# Recognition of a helix-turn-helix regulator by a minibinder

The surface covered by this binder is largely helical, with positively charged side chains and glutamines beside a small nonpolar patch. It belongs to a helix-turn-helix transcriptional regulator from Hyphomicrobiales.

Target sequence: MVANSPEQHSESAPQRLDLDRLVADAQRASDFLKAISHKPRLIILCLLIEGEKTVVEIERRLRVPQPAVSQQLARLRLMKLVATRRVGKNIYYSLNRPEVRDIVVMLHRAFCKTVDQPDATDDPIGTS

Starting minibinder, 73 residues: PPTYSDLTEEERALLGVVTDGEEDVLEFYERVIGGSREELRRRLISILERARRNPKKFRREIAALEKAIRQLQ

Folding the sequences together gives this model.
């Protein structure tokens, strides 16, 4: 039987963090969070949970002028939080990445009461 | 001449950052778009000129652009 193990270093030495990579990753994460931390953009992201939508559809749901919606979508697109699909004259926006969807869904669940969740903690009888 | 509806995606995003006032437009431009202060100022002036062609519609945007351009001098 041949069993060789590193005797003096059986426990792995603490792995030194690549500080330059950590800083760069943190900057990207920070930029991502800044993009979603704006209330109008977060609301748009929540609507996109339902599926892809055009600017007109988002405008109608939010009752917000189309230029304002377009400005927020452009910001989200540049940060790659939404993706676009062109069909004729229409541009459809959708959530770009699974982590974006996961975060938006988590925030929606954590902070929104809906008729879909009648067992909210505020009322032990529940809501209709 | 180009109109407000001809704004590029980058120009629309810049305008949103400027009008919201919640993040530093120069920092956004440098980090996300990858341009300079001088380039940003020139682009904001271009957007302002187009918005001024319909001043009642873009009153809020015009005010925000004027402030941002002044701060970039």
């Amino acid at each position: 039987m041949v069993a060789n193990s590193p005797e003096q270093h059986s426990e792995s030495a603490p792995q030194r963090l690549d500080l330059d990579r950590l800083v760069a990753d943190a900057q990207r994460a920070s930029d991502f969070l800044k993009a979603i931390s704006h209330k109008p953009r977060l609301i748009i992201l929540c609507l996109l949970i339902e599926g892809e939508k055009t600017v007109v559809e988002i405008e109608r749901r939010l009752r917000v002028p189309q230029p304002a919606v377009s400005q927020q979508l452009a910001r989200l697109r540049l940060m790659k939080l939404v993706a676009t699909r062109r069909v004729g004259k229409n541009i459809y926006y959708s959530l770009n990445r699974p982590e974006v969807r996961d975060i938006v869904v988590m925030l929606h669940r954590a902070f929104c009461k809906t008729v879909d969740q009648p067992d909210a903690t505020d009322d032990p009888i529940g809501t209709s | 001449p180009p109109t407000y509806s001809d704004l590029t995606e980058e120009e629309r995003a810049l305008l949103g950052v400027v009008t919201d006032g919640e993040e530093d437009v120069l920092e956004f431009y440098e980090r996300v778009i990858g341009g300079s202060r001088e380039e940003l100022r020139r682009r904001l002036i271009s957007i302002l000129e187009r918005a001024r062609r319909n001043p009642k519609k873009f009153r809020r945007e015009i005010a925000a652009l004027e402030k941002a351009i002044r701060q970039l001098q």

The binder's first helix lies along target residues S70, Q71, A74, R75 and L78, while its second reaches target Q27, K34 and M79. Binder E9, D20 and E23 form salt bridges with target R77, R41 and R75, respectively.

Structures and binding outcomes alike are computer predictions, not measurements. Each trial alters the working design, meaning the best so far, and "position" always refers to the binder.

## Trial 1. Position 15

The substitution is L to R at position 15, where the first-helix leucine rests against target Q71. The variant's predicted binding is on par with that of the working design, so leucine stays. Arginine keeps the packing and adds a hydrogen bond to Q71, while binder A13 loses contact with target L78. An exposed hydrogen bond may gain little because water already satisfies both partners.

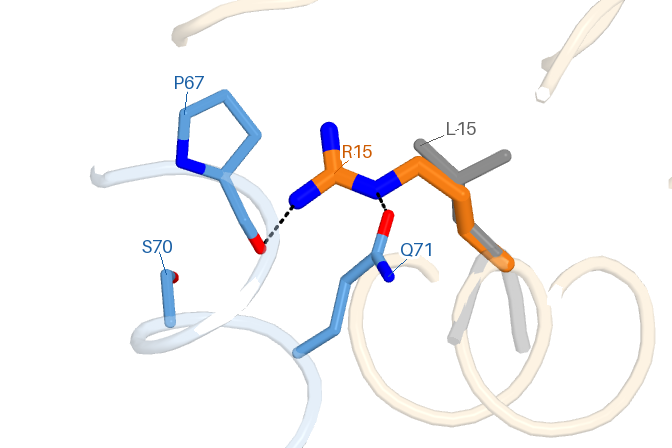
L to R at position 15 near target P67, S70 and Q71, with the old side chain gray, the new one orange and target residues blue. The close-ups each come from a single predicted structure, whose polar contacts are dashed; the text counts only contacts that most of the models share.

## Trial 2. Positions 17 and 47

V to P at position 17 accompanies I to L at position 47. The valine grazes target R75, and the third-helix isoleucine has no persistent target contact. Predicted binding trails that of the working design, and neither substitution is kept. No reliable bound arrangement emerges. Proline lacks a backbone hydrogen-bond donor and may distort the first helix, although its effect is not isolated.

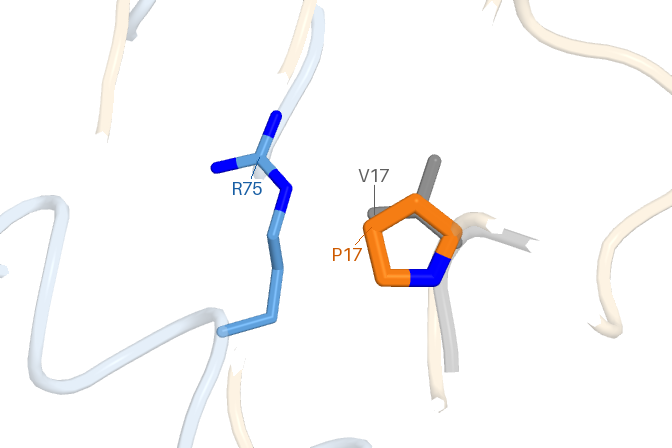
V to P at position 17, overlaid on the earlier pose beside target R75.

## Trial 3. Position 23

E to Q at position 23 neutralizes a loop residue that forms a salt bridge with target R75. The binder is expected to match the working design in affinity, and glutamate stays. Glutamine hydrogen-bonds to R75 and lies against it, perhaps compensating for the lost charge pair. Contact with target L78 passes from binder A13 to V32.

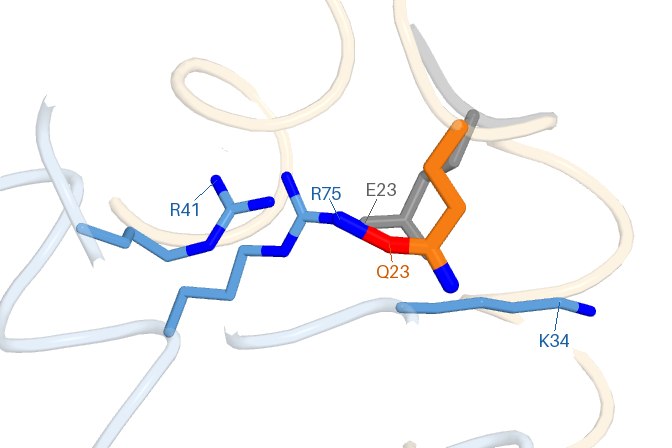
E to Q at position 23, with target K34, R41 and R75.

## Trial 4. Position 15

L to V at position 15 shortens the side chain that meets target Q71. The variant's computed binding is level with that of the working design, which is retained. Valine still touches Q71, though binder A13 loses target L78. This contact apparently does not require leucine's exact shape.

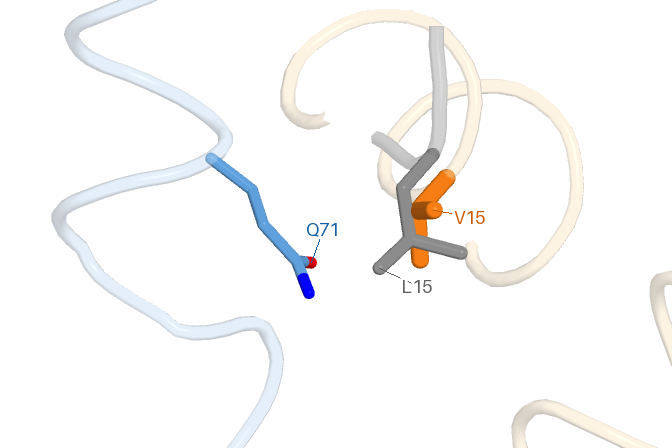
L to V at position 15 beside target Q71.

## Trial 5. Positions 4 and 57

Two loop residues change: Y to Q at position 4 and K to M at position 57. The tyrosine only brushes target Q71, and the lysine makes no lasting contact. Predicted binding surpasses that of the working design, and both substitutions are carried forward.

Binder Q4 has no stable target partner, but M57 and its neighbor F58 now rest on target P67. Covering the proline ring with nonpolar groups is a plausible benefit, though neither substitution can be credited alone.

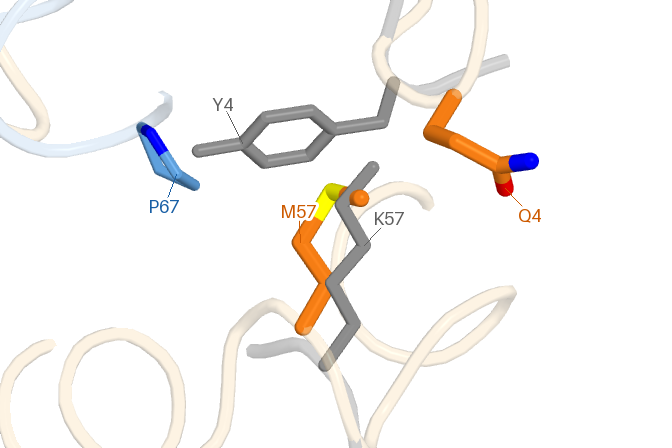
Y to Q at position 4 and K to M at position 57, with target P67 and the old binder overlaid on the new pose.

## Trial 6. Position 22

E to D at position 22 shortens a loop residue that hydrogen-bonds to target H38. The binder is predicted to gain affinity over the working design, and aspartate is adopted. It forms salt bridges with target R41 and R75, and binder D20 regains the bridge to R41 seen at the start. Since the charge is unchanged, the benefit probably comes from better placement of the carboxylate.

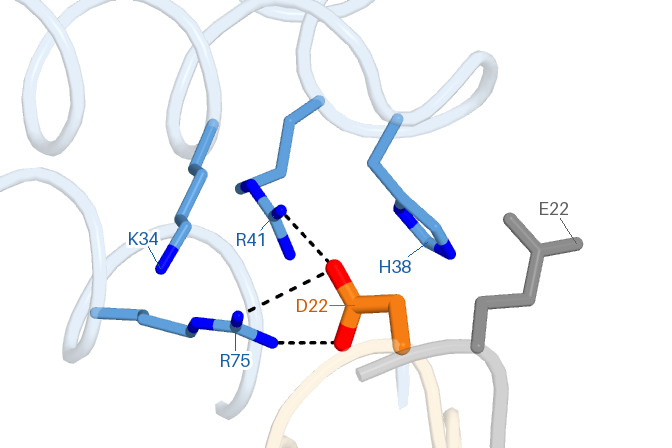
E to D at position 22 among target K34, H38, R41 and R75.

## Trial 7. Positions 17 and 58

V to A at position 17 is paired with F to I at position 58, in the fourth helix. The valine lies against target R75 and the phenylalanine against target P67. The variant's modelled binding is far weaker than that of the working design, and it is set aside. Its placement on the target is uncertain. Both side chains shrink, so packing may suffer in separate parts of the interface.

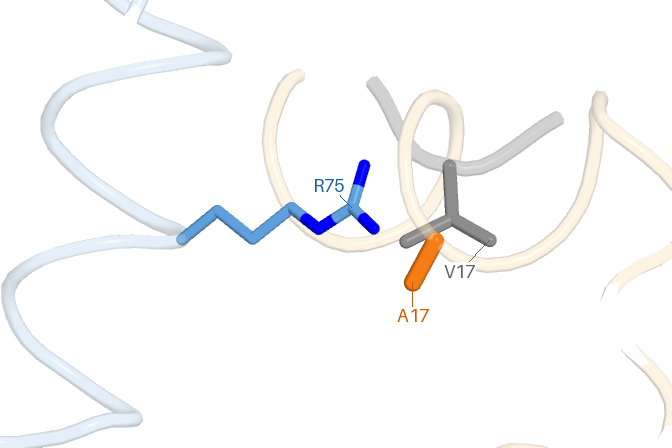
V to A at position 17, superimposed on the earlier pose near target R75.

## Trial 8. Positions 15 and 58

L to G at position 15 and F to L at position 58 replace residues that touch target Q71 and P67, respectively. Predicted binding falls far behind that of the working design, which stands. No dependable complex is obtained. Glycine removes a side chain and tends to loosen a helix, while leucine lacks the broad aromatic face. Either could contribute.

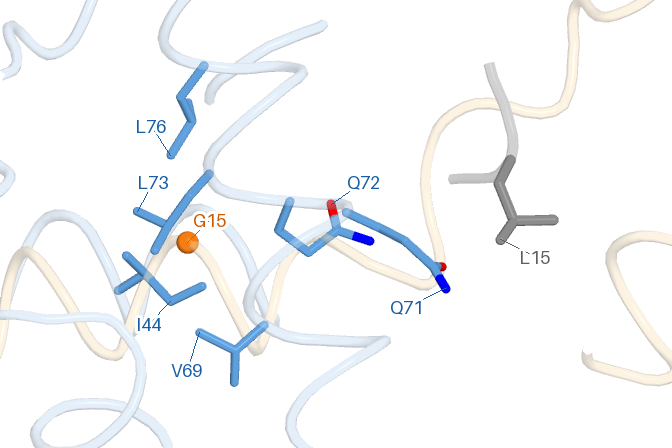
L to G at position 15, overlaid on the earlier pose near target residues including V69, Q71, Q72 and L73.

## Trial 9. Positions 15 and 20

L to H at position 15 comes with D to N at position 20, also in the first helix. The leucine contacts target Q71. The aspartate rests on target H38, hydrogen-bonds to Q72 and pairs with R41 and R75. A large loss of affinity relative to the working design is predicted, and both substitutions are dropped. The new contacts cannot be assigned reliably. Neutralizing an acid shared by two arginines is a likely cost, but histidine may also matter.

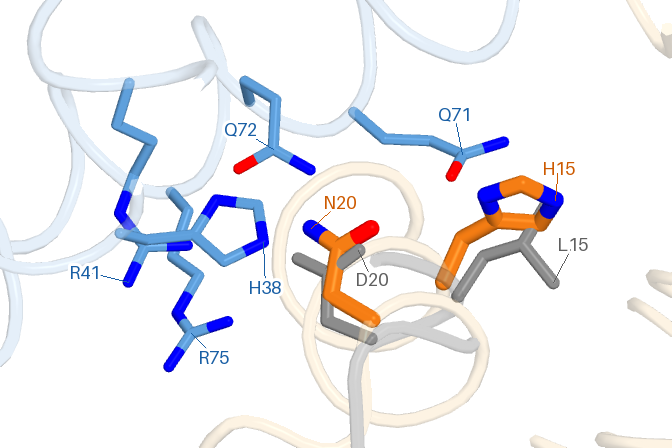
D to N at position 20 and L to H at position 15, laid on the earlier pose with target H38, R41, Q71, Q72 and R75.

## Trial 10. Position 67

K to R at position 67 alters a fourth-helix residue with no sustained target contact. The variant's predicted binding is comparable to that of the working design, so lysine remains. Arginine finds no partner either, and binder E10 loses contact with target L78. Conserving charge away from the interface probably changes little.

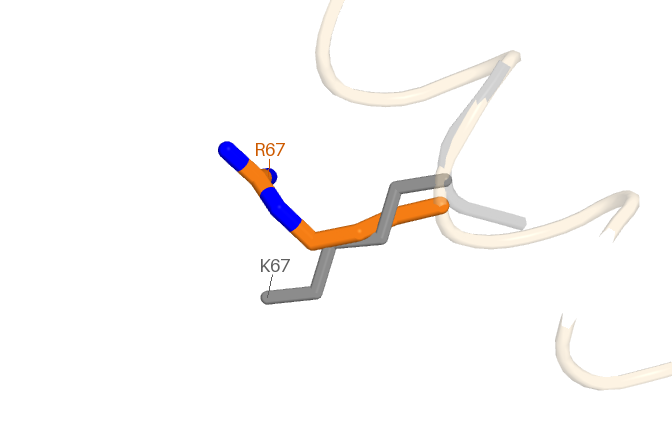
K to R at position 67, with no target residue close enough to be drawn.

## Trial 11. Positions 9 and 61

The substitutions are E to D at position 9 and E to N at position 61. Binder E9, in the first helix, lies across target A74, R77 and L78 and pairs with R77. Binder E61, in the fourth, hydrogen-bonds to target Q71. Computed binding trails that of the working design, and both glutamates stay.

The salt bridge and hydrogen bond survive, but the packing at position 9 disappears. This suggests that glutamate's extra methylene is useful there, although an effect of position 61 cannot be excluded.

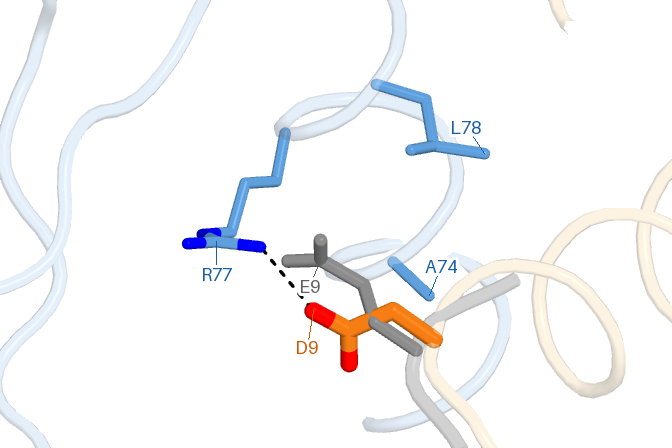
E to D at position 9 beside target A74, R77 and L78.

## Trial 12. Positions 28 and 61

F to L at position 28 joins E to K at position 61. The second-helix phenylalanine covers target R75 and M79, and the glutamate hydrogen-bonds to target Q71. The binder is expected to lose much affinity relative to the working design, and the pair is discarded. No trustworthy pose results. Loss of aromatic packing and a charge reversal near a basic surface are both plausible causes.

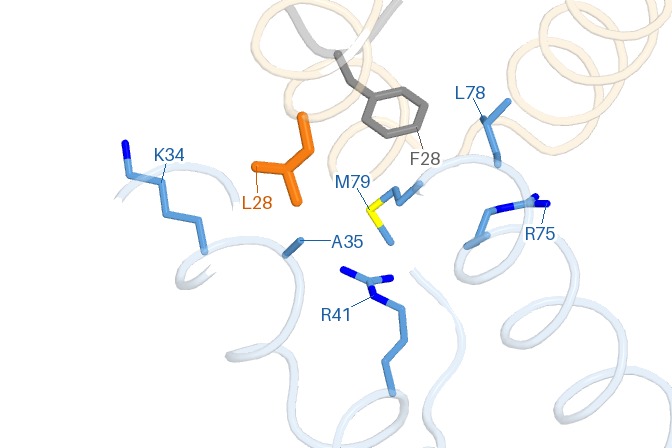
F to L at position 28, with target residues including K34, R75, L78 and M79.

## Trial 13. Positions 15 and 16

L to M at position 15 and G to S at position 16 alter neighbors in the first helix. The leucine meets target Q71, while the glycine scarcely reaches target Q71 and R75. The variant's predicted binding is stronger than that of the working design, and both substitutions are kept.

Methionine preserves the Q71 contact. Serine fits against target Q71 and R75 and hydrogen-bonds to Q72 and R75, and binder R12 gains packing with target S70. The small hydroxyl side chain seems to fill a polar gap, though its effect is not separated from methionine's.

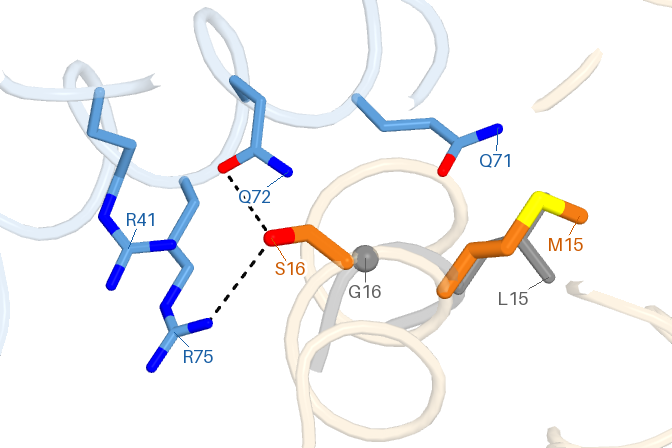
G to S at position 16 and L to M at position 15, with target R41, Q71, Q72 and R75.

## Trial 14. Positions 12 and 56

R to A at position 12 accompanies K to R at position 56. The first-helix arginine hydrogen-bonds to target S70 and lies along S70, Q71 and A74, whereas the loop lysine has no regular partner. Modelled binding falls short of that of the working design, which is unchanged. Alanine retains only Q71, binder R56 makes no lasting contact, and binder E61 loses its hydrogen bond to Q71. These losses may contribute.

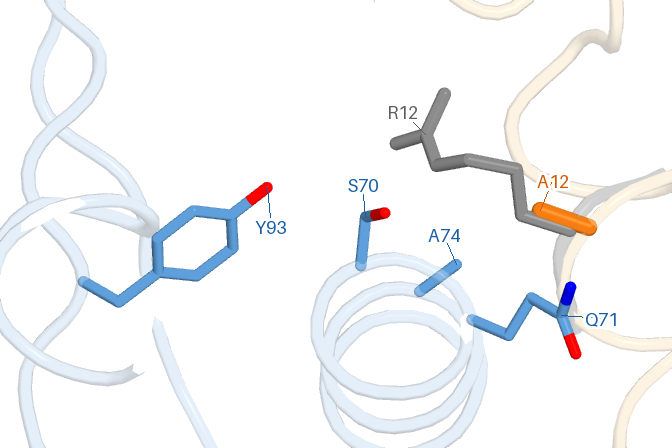
R to A at position 12 near target S70, Q71, A74 and Y93.

## Trial 15. Positions 12 and 51

R to A at position 12 again removes the arginine spanning target S70, Q71 and A74, now with A to V at position 51, a third-helix site outside the interface. A loss of affinity relative to the working design is predicted, and neither is retained. Binder A12 merely grazes target Q71 and A74, and V51 gains no partner. The shared truncation may explain this result and the previous one, but it is not tested alone.

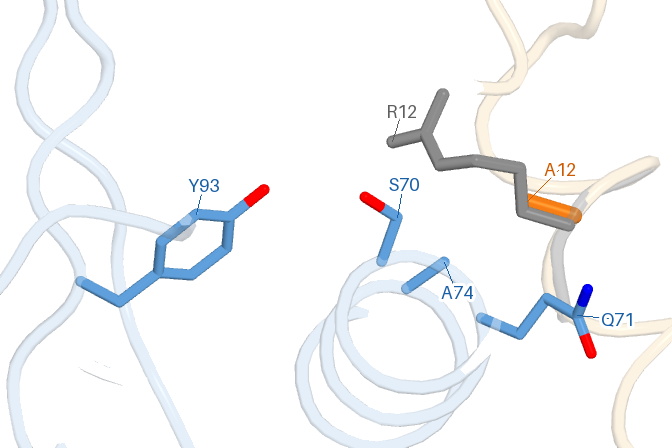
R to A at position 12, with target S70, Q71, A74 and Y93.

## Trial 16. Positions 22 and 23

D to E at position 22 and E to I at position 23 change the acidic loop. The aspartate pairs with target R41 and R75, and the glutamate both pairs with and lies against R75. The variant's computed binding is much weaker than that of the working design, so the loop is left as it was. The binder cannot be placed with confidence. Reversing the favorable substitution of trial 6 while removing a neighboring polar partner probably disrupts recognition of the arginines.

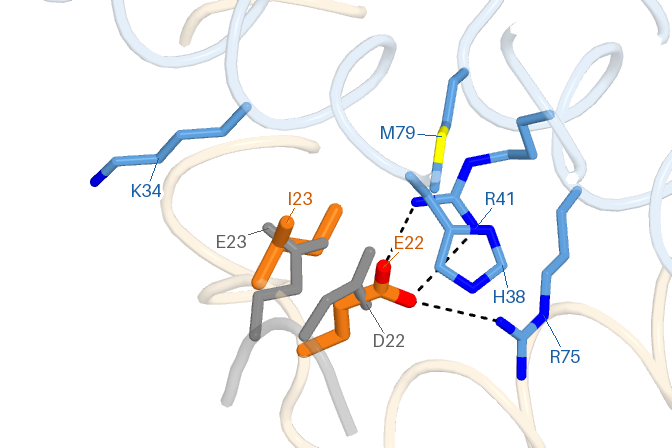
D to E at position 22 and E to I at position 23, with target K34, H38, R41, R75 and M79.

## Trial 17. Positions 23 and 61

E to D at position 23 shortens a salt-bridge partner of target R75, while E to R at position 61 replaces a residue that touches and hydrogen-bonds to target Q71. Predicted binding lags far behind that of the working design, and both glutamates remain. The bound geometry is unresolved. As in trial 12, positive charge at position 61 may be unfavorable, but reduced reach at position 23 could also be responsible.

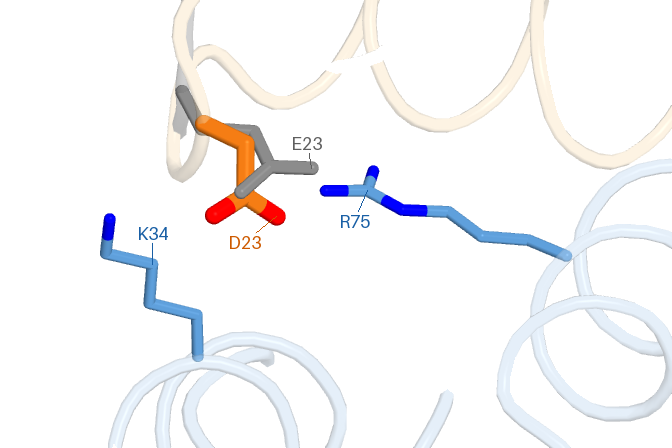
E to D at position 23, overlaid on the earlier pose with target K34 and R75.

## Trial 18. Positions 7 and 12

L to F at position 7 is combined with R to A at position 12. The loop leucine has no consistent target contact, while the arginine engages target S70, Q71 and A74. The binder is predicted to gain affinity over the working design, and both substitutions are adopted.

Binder F7 has no steady partner and A12 touches only target Q71. Binder Q4 now packs against and hydrogen-bonds to Q71, while binder F28 loses target M79. Phenylalanine may reposition the amino-terminal loop so that Q4 uses space vacated by arginine. That would reconcile this result with trials 14 and 15, but the contacts do not establish it.

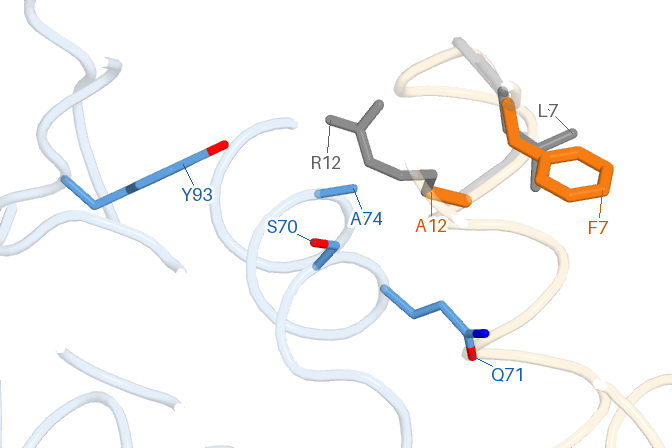
R to A at position 12 and L to F at position 7, with target S70, Q71, A74 and Y93.

## The resulting design

The best design is that of trial 18, with a confidently modelled interface and far stronger predicted binding than the starting design. It carries Q4, F7, A12, M15, S16, D22 and M57.

Final sequence: PPTQSDFTEEEAALMSVVTDGDEDVLEFYERVIGGSREELRRRLISILERARRNPKMFRREIAALEKAIRQLQ

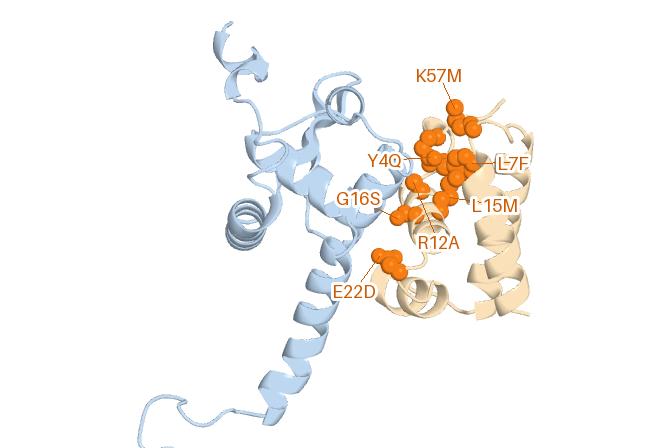
The whole final complex, with the target pale blue, the binder pale orange and side chains that differ from the start as orange spheres.

## What this target wants from a binder

The predictions favor an acidic cluster around target R41 and R75, with aspartates at positions 20 and 22 and glutamate at 23, where glutamine is tolerated in the starting design. Binder V17 and F28 pack around R75, and a small hydrogen-bonding residue, serine, suits position 16. Glutamate at position 9 supplies both charge for target R77 and length for packing, while nonpolar binder A13, V32 and I33 cover the patch around target L78.

Target Q71 is met by polar binder Q4 and E61 and by position 15, which accepts leucine, valine, arginine or, alongside S16, methionine. Alanine at position 12 is favored only in the company of F7. Binder M57 and F58 are retained, although their contacts with target P67 are absent from the final interface.

The predictions argue against proline at position 17, glycine at 15, smaller side chains at 9, 17, 28 or 58, a neutral residue at 20, a longer acid at 22, a short or nonpolar residue at 23, and positive charge at 61. Apart from the length preference at position 22, these cautions rest on paired substitutions and remain provisional for any single position.